Mutational analysis of a nanobody against a Bacteroidota DUF5615 domain

The site on this target, a DUF5615 domain-containing protein from Bacteroidota, posed a problem of mixed chemistry. Exposed hydrophobic side chains and small glycines lay along a helix, with charged and amide groups around them. A binder had to cover the greasy surface while finding partners for any polar groups it took out of water.

Target sequence, possibly one domain of a larger protein: MKILLDENLPKQLKIDFGTDYYVKTVRDMDWLGKKNGELLGLIVFNGFDYFITIDKNLRHQQNLDRIELKIFLLLAVNNRRESLQVLVDKIKNKIKEGNLQKINEIS

Starting nanobody: QVQLQESGGGLVQAGGSLRLSCAASGSEKNIFIMGWYRQAPGKEREFVAAILSSGSKQYADSVKGRFTISRDNAKNTVYLQMNSLKPEDTAVYYCAVLIAGDGFSVYWGQGTQVTVSS

Co-folded model of the target and the binder:
Amino acid sequence: MKILLDENLPKQLKIDFGTDYYVKTVRDMDWLGKKNGELLGLIVFNGFDYFITIDKNLRHQQNLDRIELKIFLLLAVNNRRESLQVLVDKIKNKIKEGNLQKINEIS
Amino acid sequence: QVQLQESGGGLVQAGGSLRLSCAASGSEKNIFIMGWYRQAPGKEREFVAAILSSGSKQYADSVKGRFTISRDNAKNTVYLQMNSLKPEDTAVYYCAVLIAGDGFSVYWGQGTQVTVSS
């Protein structure tokens, strides 16, 4: 399973997912500065299954409901690793459950 | 339904050049991303390069500075100029396109062989 972490997430979250997932960041992929529509296209073109973000505006993208990608929107007090890493286990459990929405809010 | 026609592959000496072409045809006309993947024997298919309709380009690290991607939107054709070829570049090269419309749909070509001899 391939996971993309948005640019404003701490890269250390890659460790928190463990070895069962292929995890890359927007920076790893050299996609910094891509507009949201371009970013979504690149995500699909490169075969990512999941996108993890704190950007609430992404859910307003008009073509989102028509793609295979599943999105996890993290609702935390800030974007530091300490606040976000507790949510990683919730993401993993949601993936195991298999009843994902297009956008899955995690808090 | 999109059909992809690749051309330009072949046998070349190390240090040489090849130019791959891929023409897209079919019912969908809004091709958002055009690009190239490659697969060497016994390896997984790997990303090479992509170009978005905006002109924005992306390259795998292994080909940066040697390969140049371009597209002709009027002809729905993508090109890959491959310079300073190495034996490690030997692979089947696949054209791929992503069409924006009723969702994102990815289409793949049949592939063209590139062989770089030492």

Residues were numbered sequentially along each chain, not by an antibody scheme. All structures, and every gain, loss or lack of change described here, were computed rather than measured.

In the starting model, the nanobody's Ile33, Tyr37, Ala50, Ala96 and Leu98 surrounded target Phe45, while its Phe32 and Phe104 covered the helix near target Gly41. Its CDR2 loop hydrogen-bonded to target Trp31, Lys34 and Glu38. Each mutant was made from and compared with the working design, the best sequence up to that point. All mutations were in the nanobody.

Mutant 1. Phe32→Tyr in CDR1 was combined with Leu98→Met in CDR3. Phe32 had rested on target Gly37, Glu38 and Gly41, and Leu98 on Gly41, Val44 and Phe45. Predicted affinity decreased, and the pair was dropped. Met98 kept the leucine's partners, while Tyr32 hydrogen-bonded to the backbone of Gly37 and Glu38 but left Gly41. The nanobody's Phe104 also lost target Leu40. The polar bonds may not have repaid the looser cover of the helix.

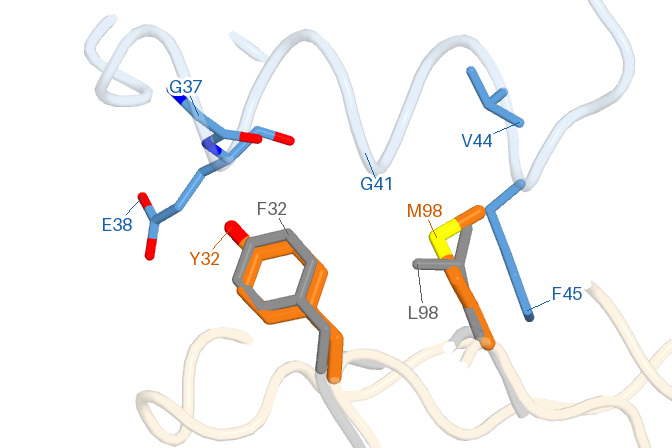
Phe32→Tyr and Leu98→Met near target Gly37, Glu38, Gly41, Val44 and Phe45, with old side chains gray, new ones orange and target residues blue. Each close-up shows one of several predicted models, with close polar atoms joined by dashes; the description keeps to bonds found in a majority of the models.

Mutant 2. Leu52→Lys and Ser56→Arg altered CDR2, where the leucine had contacted target Glu38 and Leu42 and the serine had hydrogen-bonded to Lys34. The pair was predicted to be strongly deleterious and was discarded. No reliable binding mode emerged, so new contacts could not be assigned. Added positive charge near target Lys34 and the loss of a hydrophobic partner for Leu42 were both plausible causes.

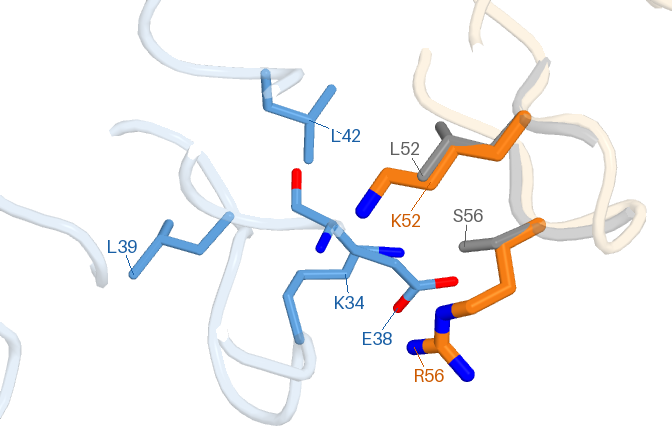
Leu52→Lys and Ser56→Arg, laid onto the earlier pose, with target Lys34, Glu38, Leu39 and Leu42.

Mutant 3. Val106→Met replaced a CDR3 residue that had only grazed target Val44. Predicted binding was stronger, and this became the working design. Met106 reached target Phe45, as did the framework's Phe47. The nanobody's Asp102 gained contact with target Arg66, although its Leu98 lost Val44. The longer, flexible side chain probably helped enclose the exposed Phe45 ring.

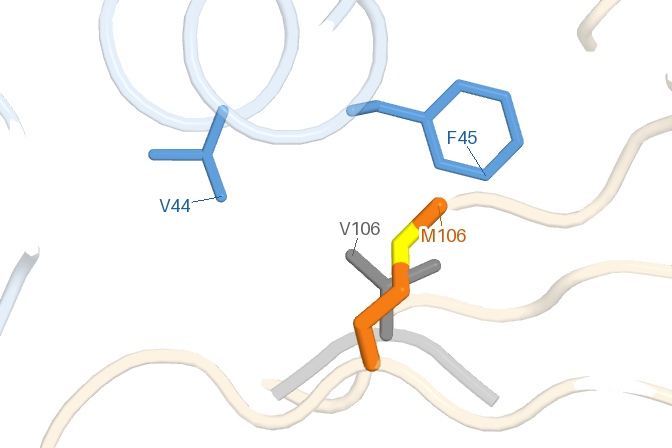
Val106→Met beside target Val44 and Phe45.

Mutant 4. Gly35→Ser in CDR1 accompanied Phe104→Tyr in CDR3. Gly35 had lain at the fringe of target Phe45, and Phe104 against Leu40, Gly41, Val44 and Ile67. Predicted affinity fell sharply, and neither mutation was kept. The complex could not be modelled with confidence. A side chain at position 35 might have crowded the space around Phe45, or the tyrosine hydroxyl might have suited its nonpolar surroundings poorly.

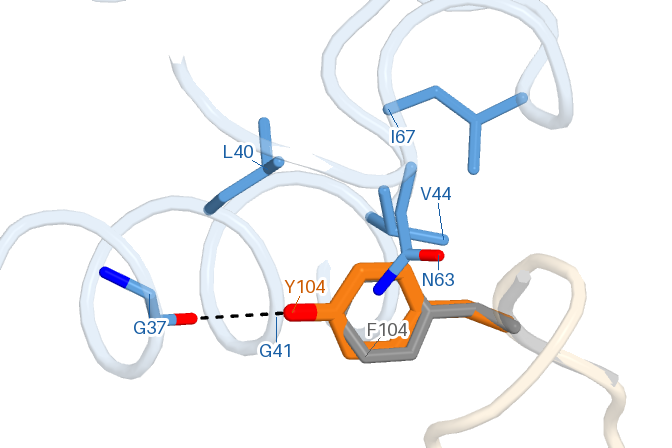
Phe104→Tyr with target Gly37, Leu40, Gly41, Val44, Asn63 and Ile67.

Mutant 5. Gln58→Asp in CDR2 was paired with Asp102→Gly in CDR3. In the working design, Gln58 had touched target Trp31 and hydrogen-bonded to Asn46, while Asp102 had formed a salt bridge with Arg66. The pair was predicted to stabilize the complex and was carried forward. Asp58 hydrogen-bonded to Trp31, whose indole NH suits a carboxylate, and Gly102 hardly met Arg66. The nanobody's Phe47 gained target Asn46, and its Phe104 settled against Asn63 with a bond between their backbones. Glycine may have let CDR3 fit more closely, though the two mutations were never separated.

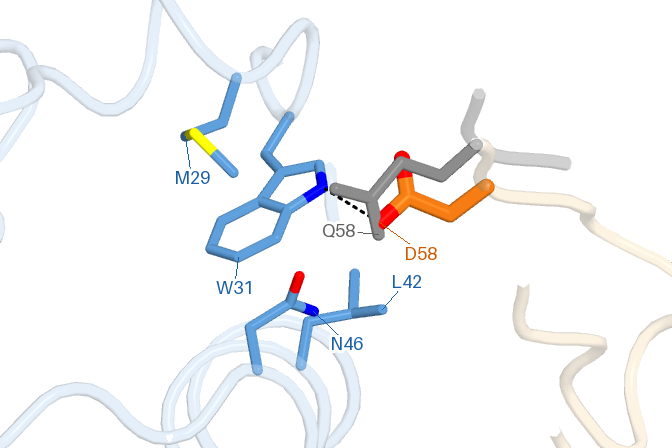
Gln58→Asp among target Met29, Trp31, Leu42 and Asn46.

Mutant 6. Val97→Trp and Phe104→Gly both lay in CDR3. Val97 had been marginal to target Phe45, whereas Phe104 had contacted Leu40, Gly41, Asn63 and Ile67. Predicted binding was much weaker, and the mutant was rejected. Trp97 remained marginal, and Gly104 made only a backbone hydrogen bond to Arg66. The nanobody's Phe32 moved from target Gly37 and Glu38 to Gly41 and Ile67, and its Asp61 approached the like-charged target Asp30. Removing the ring probably vacated a hydrophobic patch and let the binder slip.

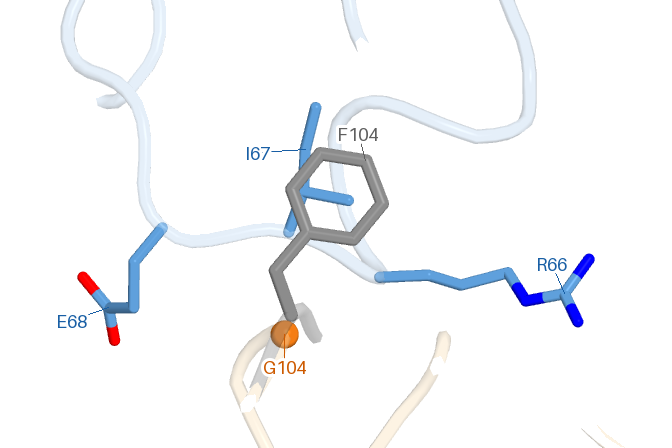
Phe104→Gly, with the old binder laid onto the new pose, near target Arg66, Ile67 and Glu68.

Mutant 7. Gly35→Val was tested with Phe104→Asp, changing the glycine bordering target Phe45 and the ring lying on Leu40, Gly41, Asn63 and Ile67. The combination was predicted to destabilize the complex severely and was not retained. Its orientation on the target was uncertain. Burying a carboxylate among aliphatic side chains would be costly, and valine could also have caused crowding.

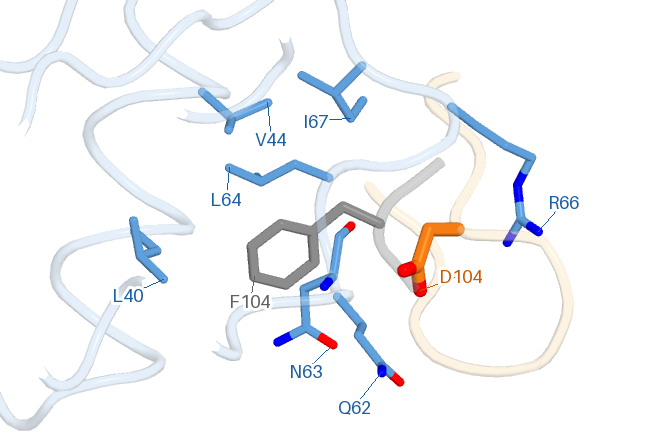
Phe104→Asp, laid onto the earlier pose, with target Leu40, Val44, Asn63, Ile67 and neighbouring residues.

Mutant 8. Phe104→Tyr was combined with Met106→Tyr. Phe104 had bridged target Leu40, Gly41, Asn63 and Ile67, and Met106 had leaned on Phe45. Predicted affinity decreased greatly, so the working design stood. Tyr104 kept most partners, exchanging Gly41 for Val44, and Tyr106 contacted Phe45 and hydrogen-bonded to its backbone. These contacts did not explain so large a loss.

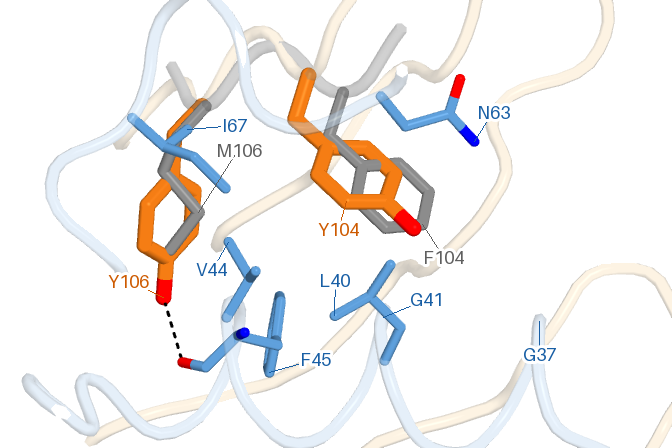
Phe104→Tyr and Met106→Tyr near target Leu40, Gly41, Val44, Phe45, Asn63 and Ile67.

Mutant 9. Met34→Phe in CDR1 came with Ser105→Asn in CDR3. Met34 had scarcely reached target Phe45, and Ser105 had hydrogen-bonded to Arg66. The mutations were predicted to be highly deleterious and were set aside. Phe34 gained nothing, Asn105 had no persistent partner, and the nanobody's Phe104 lost its hold on target Asn63. CDR3 may have loosened, or the larger residue at 34, normally a core position, may have strained the fold.

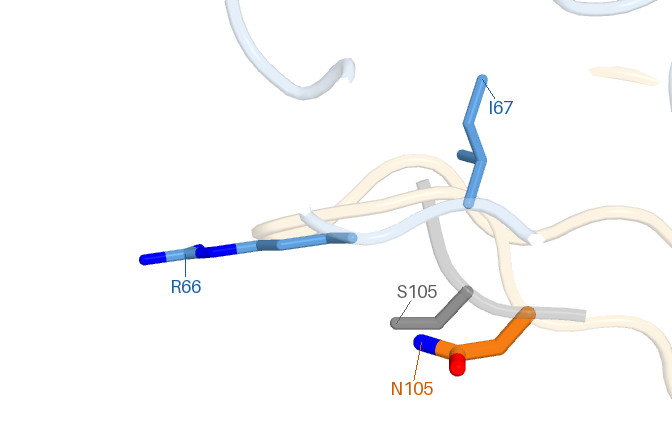
Ser105→Asn beside target Arg66 and Ile67.

Mutant 10. Gly35→Trp and Leu98→Met changed residues that had skirted target Phe45 and touched Gly41, respectively. Predicted affinity fell steeply, and both were discarded. No dependable pose was found. Met98 had been compatible with a defined pose in mutant 1, and every replacement of Gly35 had coincided with losing one. This suggested there was no room for a side chain at 35, although that change was never tested alone.

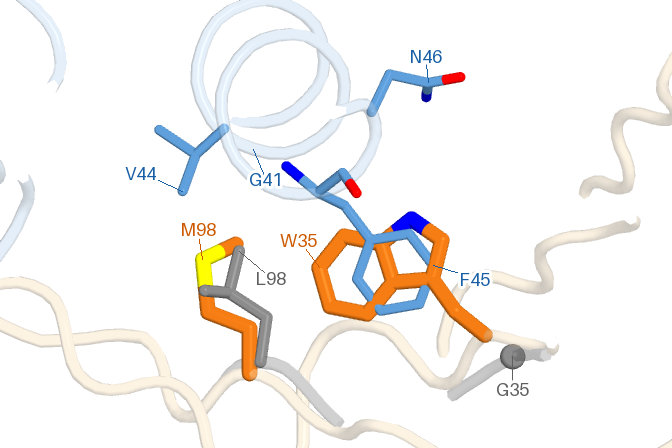
Gly35→Trp and Leu98→Met, laid onto the earlier pose, with target Gly41, Val44, Phe45 and Asn46.

Mutant 11. Ser54→Leu replaced a CDR2 serine that had hydrogen-bonded to target Glu38. Predicted binding was weaker, and serine was retained. Leu54 found no stable contact. The nanobody's Phe32 gained target Gly41, but its Phe104 lost Asn63. The likely cost was removal of a hydrogen-bond donor from a carboxylate that leucine could not satisfy.

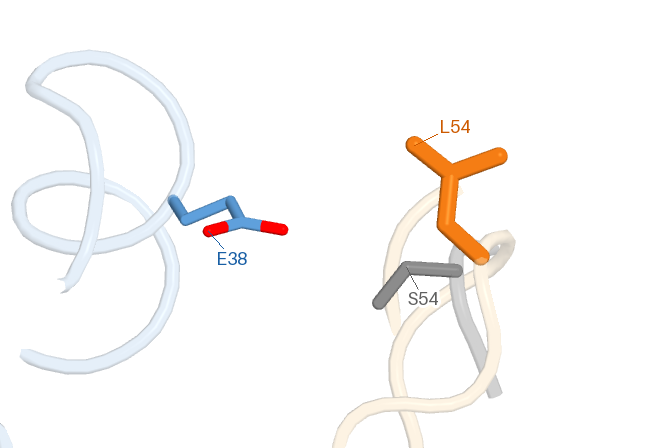
Ser54→Leu next to target Glu38.

Mutant 12. Gly103→Asp and Phe104→Met altered adjacent CDR3 residues. Gly103 had brushed target Asn63 and Arg66, and Phe104 had contacted Leu40, Gly41, Asn63 and Ile67. The pair was predicted to destabilize the complex and was dropped. Asp103 only grazed Arg66, while Met104 kept just Ile67 and lost the backbone bond to Asn63. With this combination, the loop apparently sat less closely against the target.

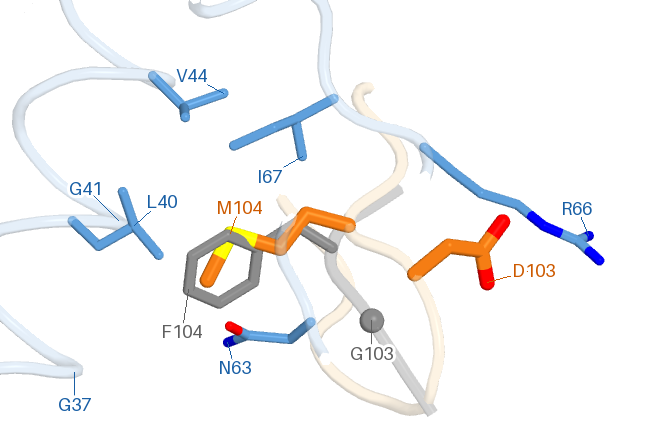
Gly103→Asp and Phe104→Met with target Leu40, Gly41, Asn63, Arg66, Ile67 and nearby residues.

Mutant 13. Gly103→Asp was next paired with Ser105→Glu. The glycine had lightly touched target Asn63 and Arg66, and the serine had hydrogen-bonded to Arg66. The effect was predicted to be neutral, leaving the working design unchanged. Glu105 formed a salt bridge with Arg66, and Asp103 hydrogen-bonded to Asn63 but lay near target Asp65. The nanobody's Phe104 exchanged side-chain contact with Asn63 for Gln62. Repulsion between the aspartates may have offset the new attractions.

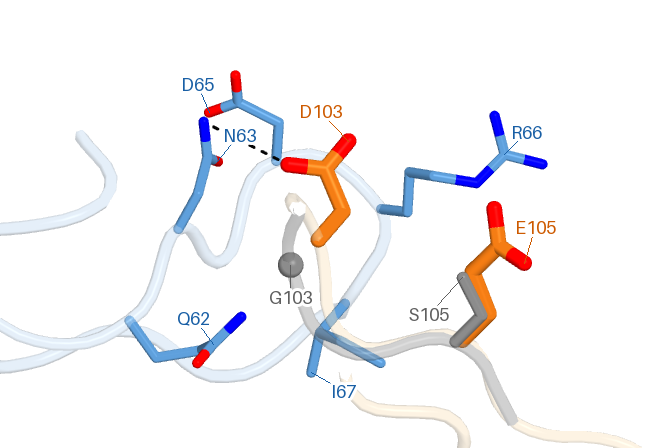
Gly103→Asp and Ser105→Glu with target Gln62, Asn63, Asp65, Arg66 and Ile67.

Mutant 14. Leu52→Arg accompanied Gly103→Ile. Leu52 had lain against target Glu38 and Leu42, and Gly103 at the edge of Asn63 and Arg66. Predicted affinity decreased sharply, and the mutant was rejected. Arg52 kept Leu42 but approached the positive Lys34, while Ile103 contacted Arg66. Contacts shifted widely, with the nanobody's Phe32, Ile33 and Tyr37 losing target Gly37, Gly41 and Phe45, respectively. As in mutant 2, positive charge near Lys34 was a plausible cause.

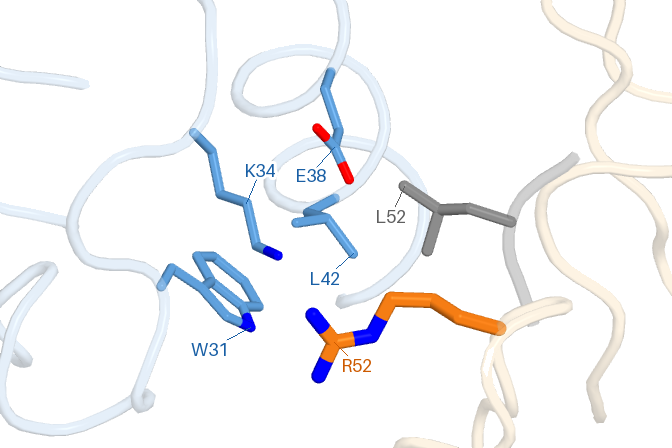
Leu52→Arg among target Trp31, Lys34, Glu38 and Leu42.

Mutant 15. Gly103→Gln was combined with Ser105→Glu, again replacing the glycine near target Asn63 and Arg66 and the serine bonded to Arg66. Predicted affinity rose, and this became the working design. Gln103 hydrogen-bonded to the backbone of Gln62, Leu64 and Asp65 and lay along Asn63, Asp65 and Arg66. Glu105 again formed the salt bridge. This mutant differed from mutant 13 only at position 103, so glutamine accounted for the advantage over it, probably because a longer, neutral amide could reach the backbone without repelling Asp65.

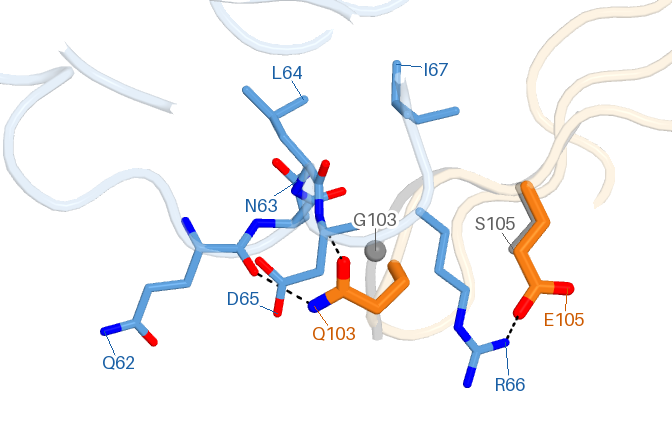
Gly103→Gln and Ser105→Glu against the target segment from Gln62 to Ile67.

Mutant 16. Phe104→Met was made alone. The ring had contacted target Leu40, Gly41, Val44, Leu64 and Ile67, and its backbone had bonded to Asn63. Predicted affinity was essentially unchanged, and phenylalanine stayed. Met104 touched Leu40, Asn63 and Ile67 and preserved the backbone bond. Unlike in mutant 12, Gln103 and Glu105 may have held the loop in place, allowing another large hydrophobic residue to serve.

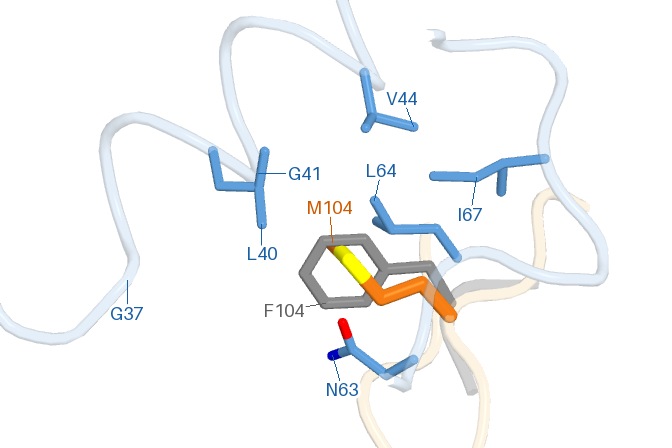
Phe104→Met with target Leu40, Gly41, Val44, Asn63, Leu64 and Ile67.

Mutant 17. Lys29→Asp reversed the charge of a CDR1 residue with no lasting target contact. The mutation was predicted to be neutral and was not adopted. Asp29 likewise found no partner, consistent with a position outside the interface.

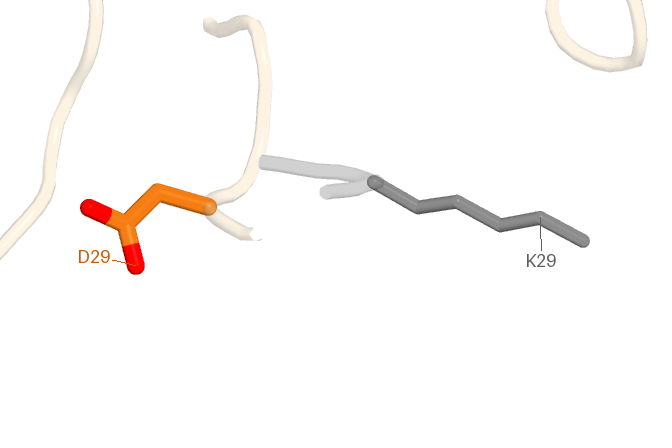
Lys29→Asp, with the old binder laid onto the new pose and no target residue close enough to be drawn.

Mutant 15 was the best design overall, carrying Gln58→Asp, Asp102→Gly, Gly103→Gln, Ser105→Glu and Val106→Met. Its interface was modelled with confidence, and its predicted binding was much stronger than that of the starting nanobody.

Final nanobody: QVQLQESGGGLVQAGGSLRLSCAASGSEKNIFIMGWYRQAPGKEREFVAAILSSGSKDYADSVKGRFTISRDNAKNTVYLQMNSLKPEDTAVYYCAVLIAGGQFEMYWGQGTQVTVSS

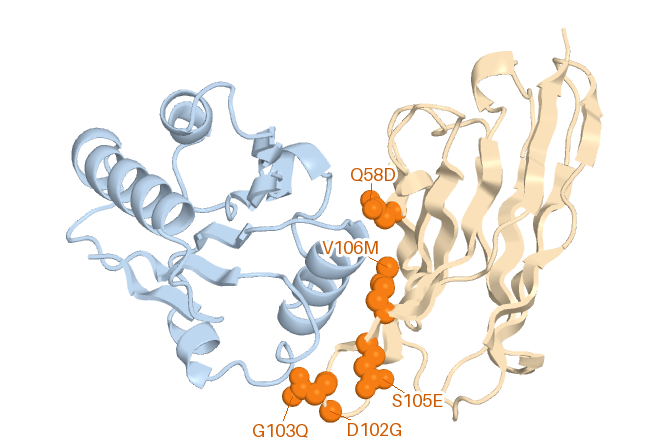
The final complex, with the target pale blue, the nanobody pale orange and side chains that differ from the start as orange spheres.

Overall, the predictions favored a hydrophobic enclosure for target Phe45, built from the nanobody's Ile33, Tyr37, Phe47, Ala50, Ala96 and Met106, with glycine left at 35. Phe32, Leu52 and Leu98 covered the adjoining helix. Position 104 called for a large nonpolar side chain against target Leu40 and Ile67, either phenylalanine or, when flanked by Gln103 and Glu105, methionine.

At the rim, the predictions favored matched polar partners: Ser54 for target Glu38, Ser56 for Lys34, Asp58 for Trp31, Gln103 for the loop backbone from Gln62 to Asp65, and Glu105 for Arg66. They argued against a hydrophobic replacement for Ser54 and, with less certainty because these mutations came in pairs, against positive charge near target Lys34, negative charge beside target Asp65, any side chain at 35, and glycine, aspartate or tyrosine at 104.